The starting design is an 86-residue minibinder that sits against a strand and a helix of its target, a hydrogenase maturation protease from Actinomycetota.

Target sequence: MTTRILVAGIGNIFLGDDGFGSEVVRNAELPQDDPTVQVIDYGIRGMHLAYDLLEEWDTLVLVDAVPSQGHPGTLHVFQADHDSSPEANGLDGHSMDPAAVFASLRALGGQPPYTVVVGCEAGSVQEGIGLTEPVAQAVPRAARAVEEIVAALHGATSPTAETGC

Starting binder sequence: MPVRFRDDAGLSPAELARVIARALRAGRARFVPLPDGDTAVEIRDPDGVWFYPIRRGLSIELPDDDSAEEVRAFVELSRADARRRR

Modelled complex:
Amino acid sequence: MTTRILVAGIGNIFLGDDGFGSEVVRNAELPQDDPTVQVIDYGIRGMHLAYDLLEEWDTLVLVDAVPSQGHPGTLHVFQADHDSSPEANGLDGHSMDPAAVFASLRALGGQPPYTVVVGCEAGSVQEGIGLTEPVAQAVPRAARAVEEIVAALHGATSPTAETGC
Amino acid sequence: MPVRFRDDAGLSPAELARVIARALRAGRARFVPLPDGDTAVEIRDPDGVWFYPIRRGLSIELPDDDSAEEVRAFVELSRADARRRR
């Protein structure tokens, strides 16, 4: 069984580090001719994402900047909580609000799939195009993390892992 | 074999994910549902049987170097937990 995965970059590229999601999805090396993996830069177009999630996706991989806890450029991987628990929803803040996207999806009659977030602590979201240095340096690592998430979800195991080391 | 509760305060979330994923791959672990909708992982070691509670909203911080193993472990745990909650 092949998991259908939507990889979504979100955020406003005109607000500094809020452009993180767009930059990562442009750098991730994912199959472009595989209908089970689709990579889209949504920017701030929350309703487009909500409409796309009406399709039968098994997983959403969301790439976004997150509020800083003091270490800009630090990467986090976590599961989004679709039940609107404030404790489990680490996506509120300075970018497009994924909780609003999921609310819109439910209003349209859909249900959010299992969702993994790749988040980077933002350093600056001041007006302007371009990432701060620590966030820019995190982009390649985030792209590799997205690639590994997709591989793990497909159950693609390297022959090395199967040989029991 | 003694049954022990393991406090994960001594391990980072990424380290805990790696320990659990390794045990799952080795056939030494399984998911156990908890009454409040959370999950624990039961791990069988030579020293006993250990339980590691996994709360909703599991989050890991990625290291600055190669993080492939940590990401894989997170997906294994998070996906298994999500399937049990449906």

The binder's Ile60 and Leu62 pair backbone to backbone with the target's Val77 and Leu75. Along the binder's second helix, Val71, Phe74 and Val75 cover a largely nonpolar target patch that includes Val77, Val116, Ile149 and Leu153, while Ser78, Arg79 and Ala82 gather around the target's Tyr114. Salt bridges link the binder's Arg56, Asp64 and Arg72 to the target's Asp83, Arg141 and Glu148, respectively.

All structures and outcomes here come from computed predictions of the interface, not from measurements. Each variant is made from the parent sequence, the best design so far, and compared with it.

Is Arg56→Lys + Gly57→Lys + Ala82→Met predicted to improve binding? No, predicted binding is far worse. The binder's Arg56 had bridged to the target's Asp83, Gly57 had grazed Gln79, and Ala82 had rested on Tyr114. The variant has no reliable placement, so a weakened salt bridge, a stiffer loop and crowding at the tyrosine are all only possibilities.

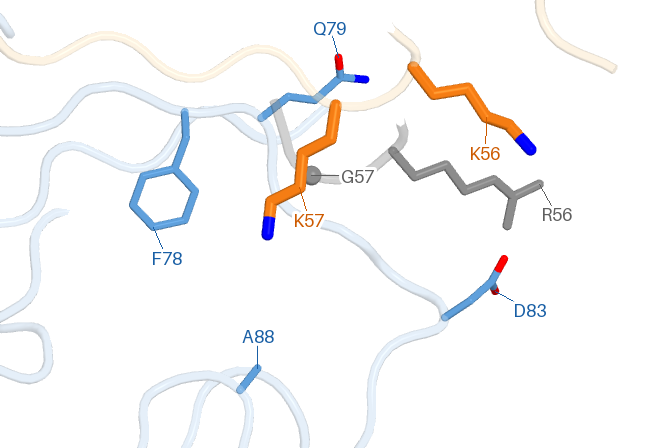
Arg56→Lys and Gly57→Lys near the target's Gln79 and Asp83, with old side chains gray, new ones orange and target residues blue. Here and below, any dashes link polar atoms that lie close in one sampled model; the description keeps to bonds found in a majority of the models.

After Pro63→Glu + Asp64→Glu + Ala68→Leu, does predicted binding go down? Yes, it goes down. The target's Arg141 had a hydrogen bond from the backbone of the binder's Pro63 and a salt bridge from Asp64, but the two glutamates hardly reach it. The binder's Leu68 adds contact with the target's Arg144, while Val71 and Phe74 lose some packing. Negative charge alone seems insufficient to hold Arg141.

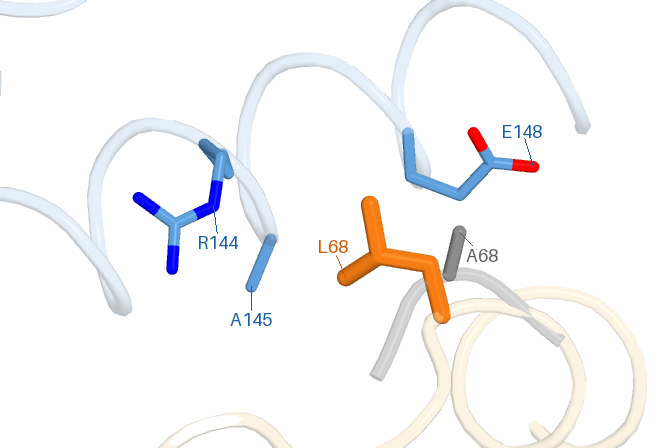
Ala68→Leu beside the target's Arg144, Ala145 and Glu148.

Is Ser59→Gly + Ile60→Val + Val71→Ile worth synthesizing for tighter binding? No, it is predicted to bind worse. In the parent sequence, Ser59 and Ile60 run alongside the target's Val77, and Val71 meets the target's helix. Glycine may loosen the binder's pairing strand, but the modelled complex is too uncertain to assign blame.

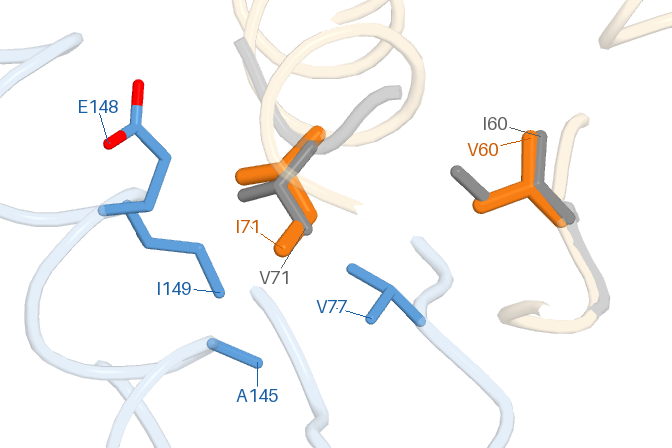
Val71→Ile and Ile60→Val with the target's Val77, Ala145, Glu148 and Ile149.

Should I expect Arg55→Asp + Glu76→Arg to leave binding intact, or change it? Expect a change for the better. Neither binder position keeps steady contact with the target before or after, and the binder's Val71 and Ser78 actually lose packing against the target's Ala145 and Tyr114. The contacts do not explain the gain. Both mutations are carried forward into the parent sequence.

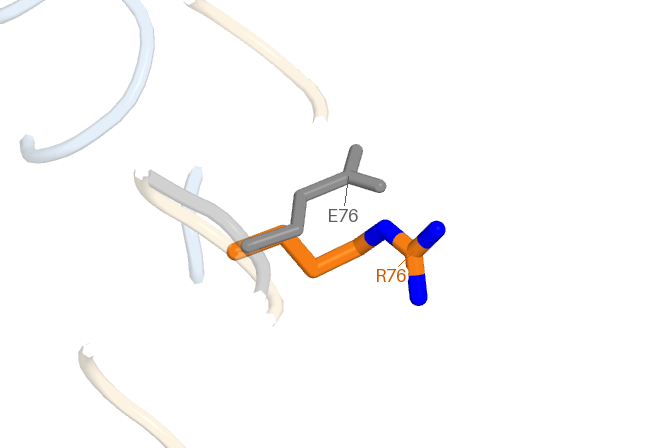
Glu76→Arg, with no target residue near enough to be drawn.

Does Arg56→Glu + Ile60→Ser + Val75→Ala improve predicted binding? No, it makes it much worse. In the updated parent sequence, Arg56 bridges to the target's Asp81, Ile60 lies against Val77, and Val75 covers Ile149, Ala152 and Leu153. No dependable complex emerges for the variant. Putting an acid near Asp81 and shrinking two nonpolar side chains could each contribute.

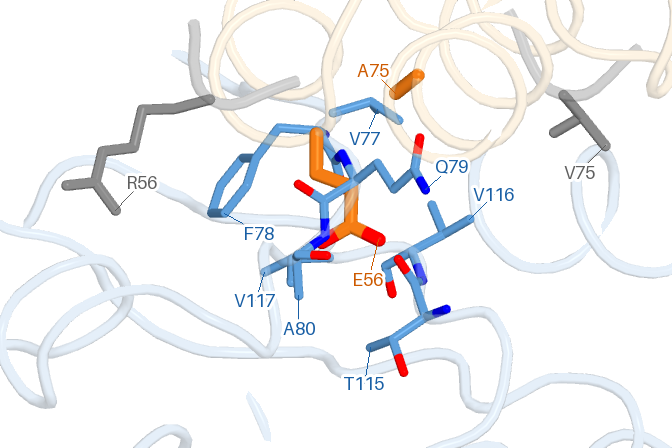
Val75→Ala and Arg56→Glu laid onto the earlier design's pose, with target residues including Val77, Gln79 and Val116.

With Ile20→Ala + Ile60→Val + Leu62→Ile, does computed binding drop? Yes, sharply. The binder's Ile60 and Leu62 had supplied both backbone pairing and side-chain packing at the target's Val77 and Leu75, and the variant cannot be placed with confidence. Reshaping them may spoil that fit. The binder's Ile20 had no lasting target contact, so any effect there may act through the fold.

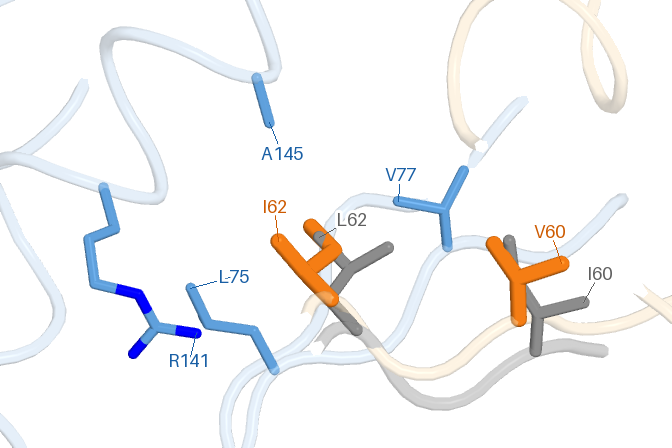
Leu62→Ile and Ile60→Val near the target's Leu75, Val77, Arg141 and Ala145.

Would Glu61→Tyr + Leu62→Val + Arg79→Phe be worth making for a tighter grip? No, it is expected to bind far worse. The binder's Glu61 had lain across the target's Thr74 and His76, Leu62 against Leu75 and Val77, and Arg79 had hydrogen-bonded to Thr3 and the backbone of Leu153. A phenylalanine side chain cannot make those bonds, and valine has less reach than leucine. Either could matter, though the variant's position is unresolved.

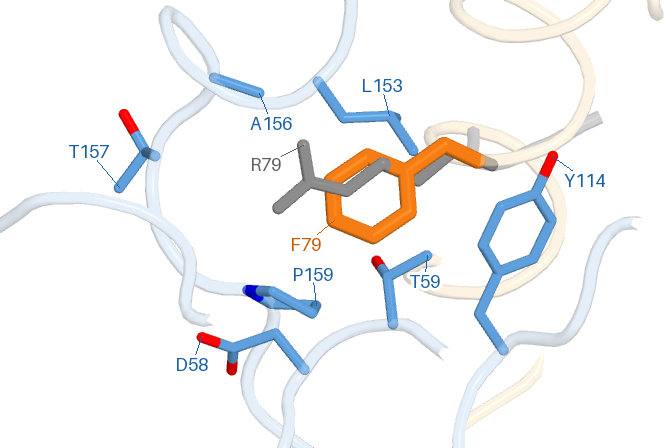
Arg79→Phe near the target's Tyr114, Leu153, Ala156 and Thr157.

Will Ile60→Arg + Ala68→Asp + Val71→Ile preserve predicted binding, or alter it? It alters it, much for the worse. The binder's Ile60 had leaned on the target's Val77, and both Ala68 and Val71 on Glu148. With no trustworthy arrangement to inspect, plausible causes are a charge against nonpolar Val77 and repulsion between the new aspartate and Glu148.

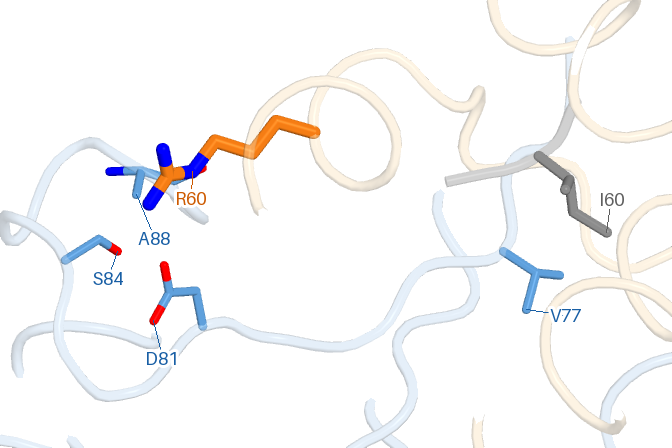
Ile60→Arg laid onto the earlier design's pose, with the target's Val77, Asp81, Ser84 and Ala88.

Does Asp7→Ala + Phe31→Leu + Val71→Ile improve modelled binding? Yes, by a large margin. The binder's Val71 had touched the target's Glu148 and Ile149; isoleucine, one carbon larger, keeps both and regains Ala145. Fuller packing is a reasonable explanation, but binder positions 7 and 31 might help indirectly despite having no steady target contact. Val71→Ile also appeared in two losing variants, so it guarantees nothing. All three mutations join the parent sequence.

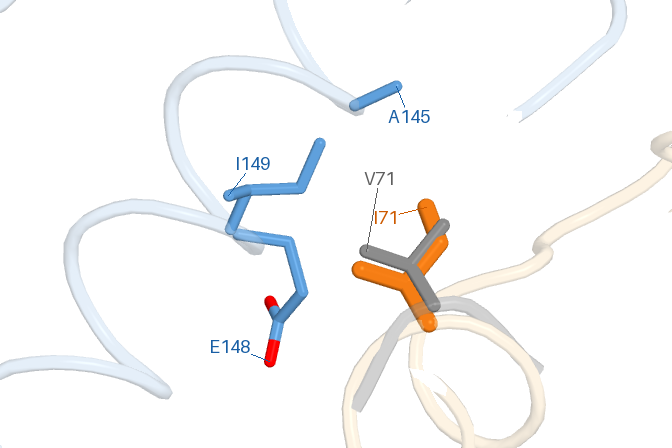
Val71→Ile against the target's Ala145, Glu148 and Ile149.

Does predicted binding fall after Glu61→Lys + Ala82→Pro? Yes, it falls a long way. The binder's Lys61 still lies on the target's Thr74 and His76, but Pro82 gives up alanine's contact with Tyr114, and the binder's Asp64 loses its salt bridge to Arg141. Proline lacks the backbone hydrogen that helices use for bonding and may distort this one, although the lysine could share the blame.

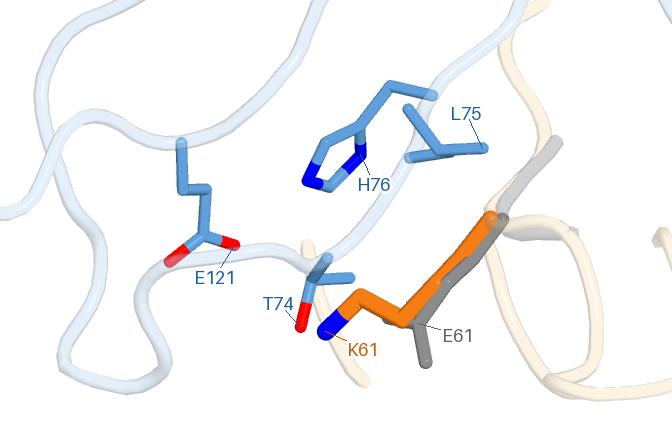
Glu61→Lys with the target's Thr74, Leu75, His76 and Glu121.

If tighter binding is the goal, does Ile71→Asn + Ser78→Gly + Arg79→His merit synthesis? No, its computed binding is far poorer. The binder's Ile71 had nestled against the target's Ala145 and Ile149, while Ser78 and Arg79 had hydrogen-bonded to Tyr114 and Leu153. The variant finds no convincing fit, perhaps because it puts a polar group on a nonpolar patch, removes a hydroxyl and shortens a hydrogen-bond donor all at once.

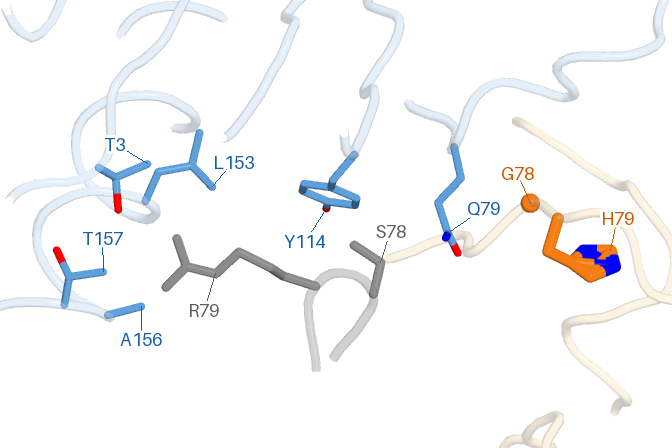
Arg79→His and Ser78→Gly laid onto the earlier design's pose, near the target's Gln79, Tyr114 and Leu153.

Should I expect binding to hold steady or shift with Leu58→Gln + Ile71→Lys? Expect a large shift for the worse. The binder's Leu58 had paired with the target's Gln79 through the backbone, which glutamine could in principle also do. Burying lysine's charge where Ile71 met the target's Ala145 and Ile149 seems the likelier problem, even with Glu148 nearby, but there is no reliable structure to confirm it.

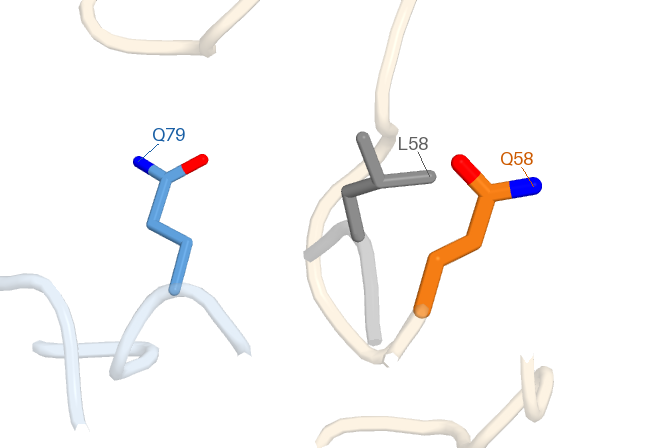
Leu58→Gln beside the target's Gln79.

Does Ser78→Leu + Arg79→Gln + Arg83→Tyr strengthen predicted binding? No, it weakens it greatly. The binder's Leu78 presses on the target's Gln79 and Tyr114 and bonds to the tyrosine through its backbone. The new glutamine touches the target's Leu153 and Ala156 but lacks arginine's hydrogen bond to Leu153 and contact with Tyr114. Binder position 83 stays unengaged, while Ile60 and Phe74 slip off the target's Val77 and Val116. These losses appear to outweigh the added packing.

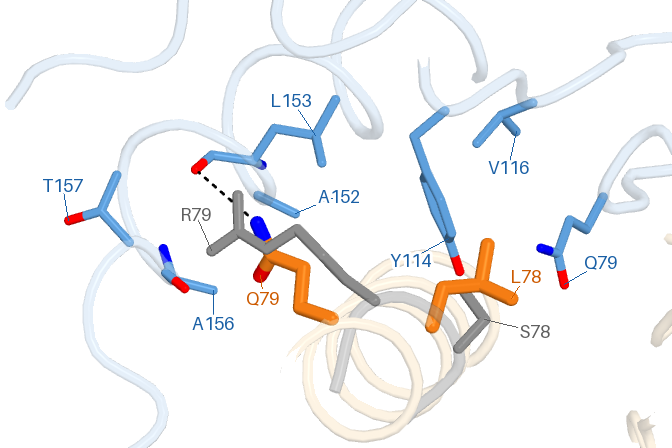
Arg79→Gln and Ser78→Leu among the target's Gln79, Tyr114, Leu153 and Ala156.

Once Val75→Leu + Ala82→Leu is introduced, does modelled binding decline? Yes, steeply. The binder's Leu75 keeps the target's Ile149 and Leu153 but loses Ala152, and Leu82 remains on Tyr114. The whole binder shifts, costing Ile60 its packing on the target's Val77 and Pro63 its hydrogen bond to Arg141. This suggests that one or both leucines are too bulky.

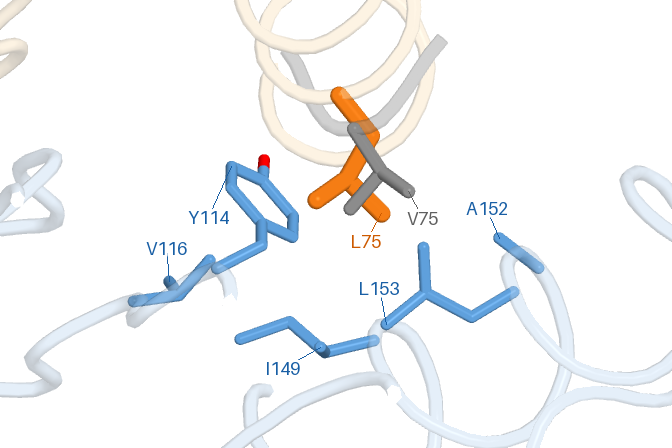
Val75→Leu with the target's Val116, Ile149, Ala152 and Leu153.

Is Leu62→Ile + Ser78→Asn worth making as a tighter binder? No, it is predicted to bind much worse. The binder's Ile62 retains leucine's contacts with the target's Leu75 and Val77, but Asn78 only brushes Tyr114, where serine had a hydrogen bond. The binder's Ile60 and Glu61 also lose packing on the target's Val77 and His76. The missing bond, a strand disturbed by isoleucine's branching, or both may be responsible.

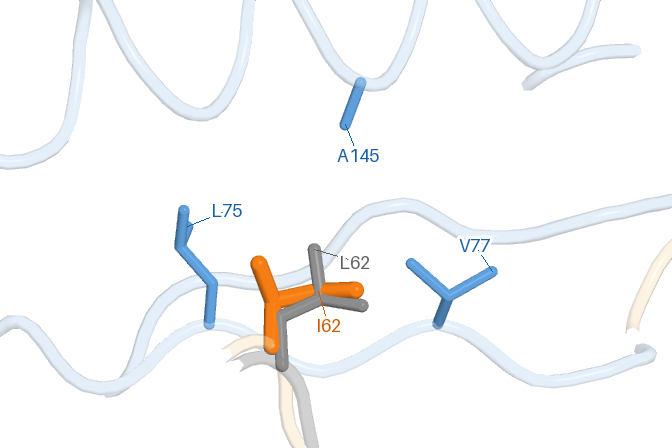
Leu62→Ile beside the target's Leu75, Val77 and Ala145.

Is Gly57→Asp + Ile71→Lys + Arg83→Ser expected to leave binding intact, or change it? The predicted change is strongly for the worse. The binder's Gly57 had only skimmed the target's Gln79, and Arg83 had no stable contact, whereas Ile71 had sat against Ala145, Glu148 and Ile149. As with the earlier Lys71 variant, no credible placement results, which points toward the lysine without isolating it.

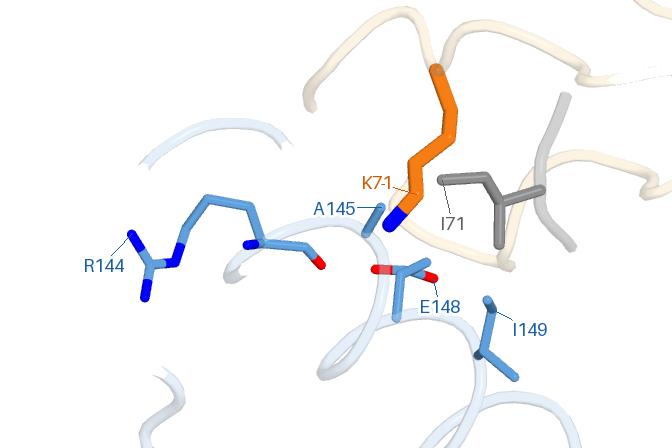
Ile71→Lys laid onto the earlier design's pose, with the target's Arg144, Ala145, Glu148 and Ile149.

The best design overall carries Asp7→Ala + Phe31→Leu + Arg55→Asp + Val71→Ile + Glu76→Arg. Its interface is modelled with confidence, and its predicted binding is far better than the starting design's.

Final binder sequence: MPVRFRADAGLSPAELARVIARALRAGRARLVPLPDGDTAVEIRDPDGVWFYPIDRGLSIELPDDDSAEEIRAFVRLSRADARRRR

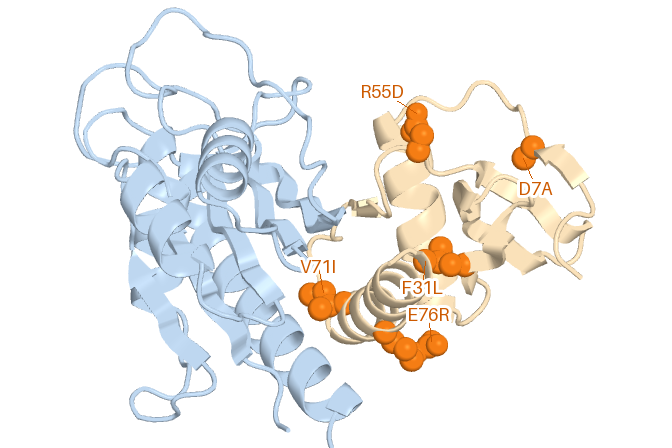
The whole final complex, with the target pale blue, the binder pale orange and side chains that differ from the start as orange spheres.

The predictions favor a binder that pairs with the target's exposed strand and lays a helix over the neighboring nonpolar patch. The binder's Leu58, Ile60 and Leu62 bond to the backbone of the target's Gln79, Val77 and Leu75, with Ile60 and Leu62 adding nonpolar packing. On the binder's helix, the favored side chains are isoleucine at 71 for the target's Ala145 and Ile149, an aromatic ring at 74 (never varied) for Val77 and Val116, and a compact valine at 75 for Ile149, Ala152 and Leu153.

Around that core, the predictions favor a small hydrogen-bonding serine at binder position 78 and a small alanine at 82, both against the target's Tyr114, and a long arginine at 79 to reach the backbone of Leu153. The binder's Arg56, Asp64 and Arg72 complement the charges of the target's Asp81, Arg141 and Glu148.

The predictions disfavor polar or charged residues at binder positions 60 and 71, replacing Leu62 with valine or isoleucine, resizing Val75, and putting glycine or proline in the contact helix. Every variant combines mutations, so each of these single-position preferences remains an inference.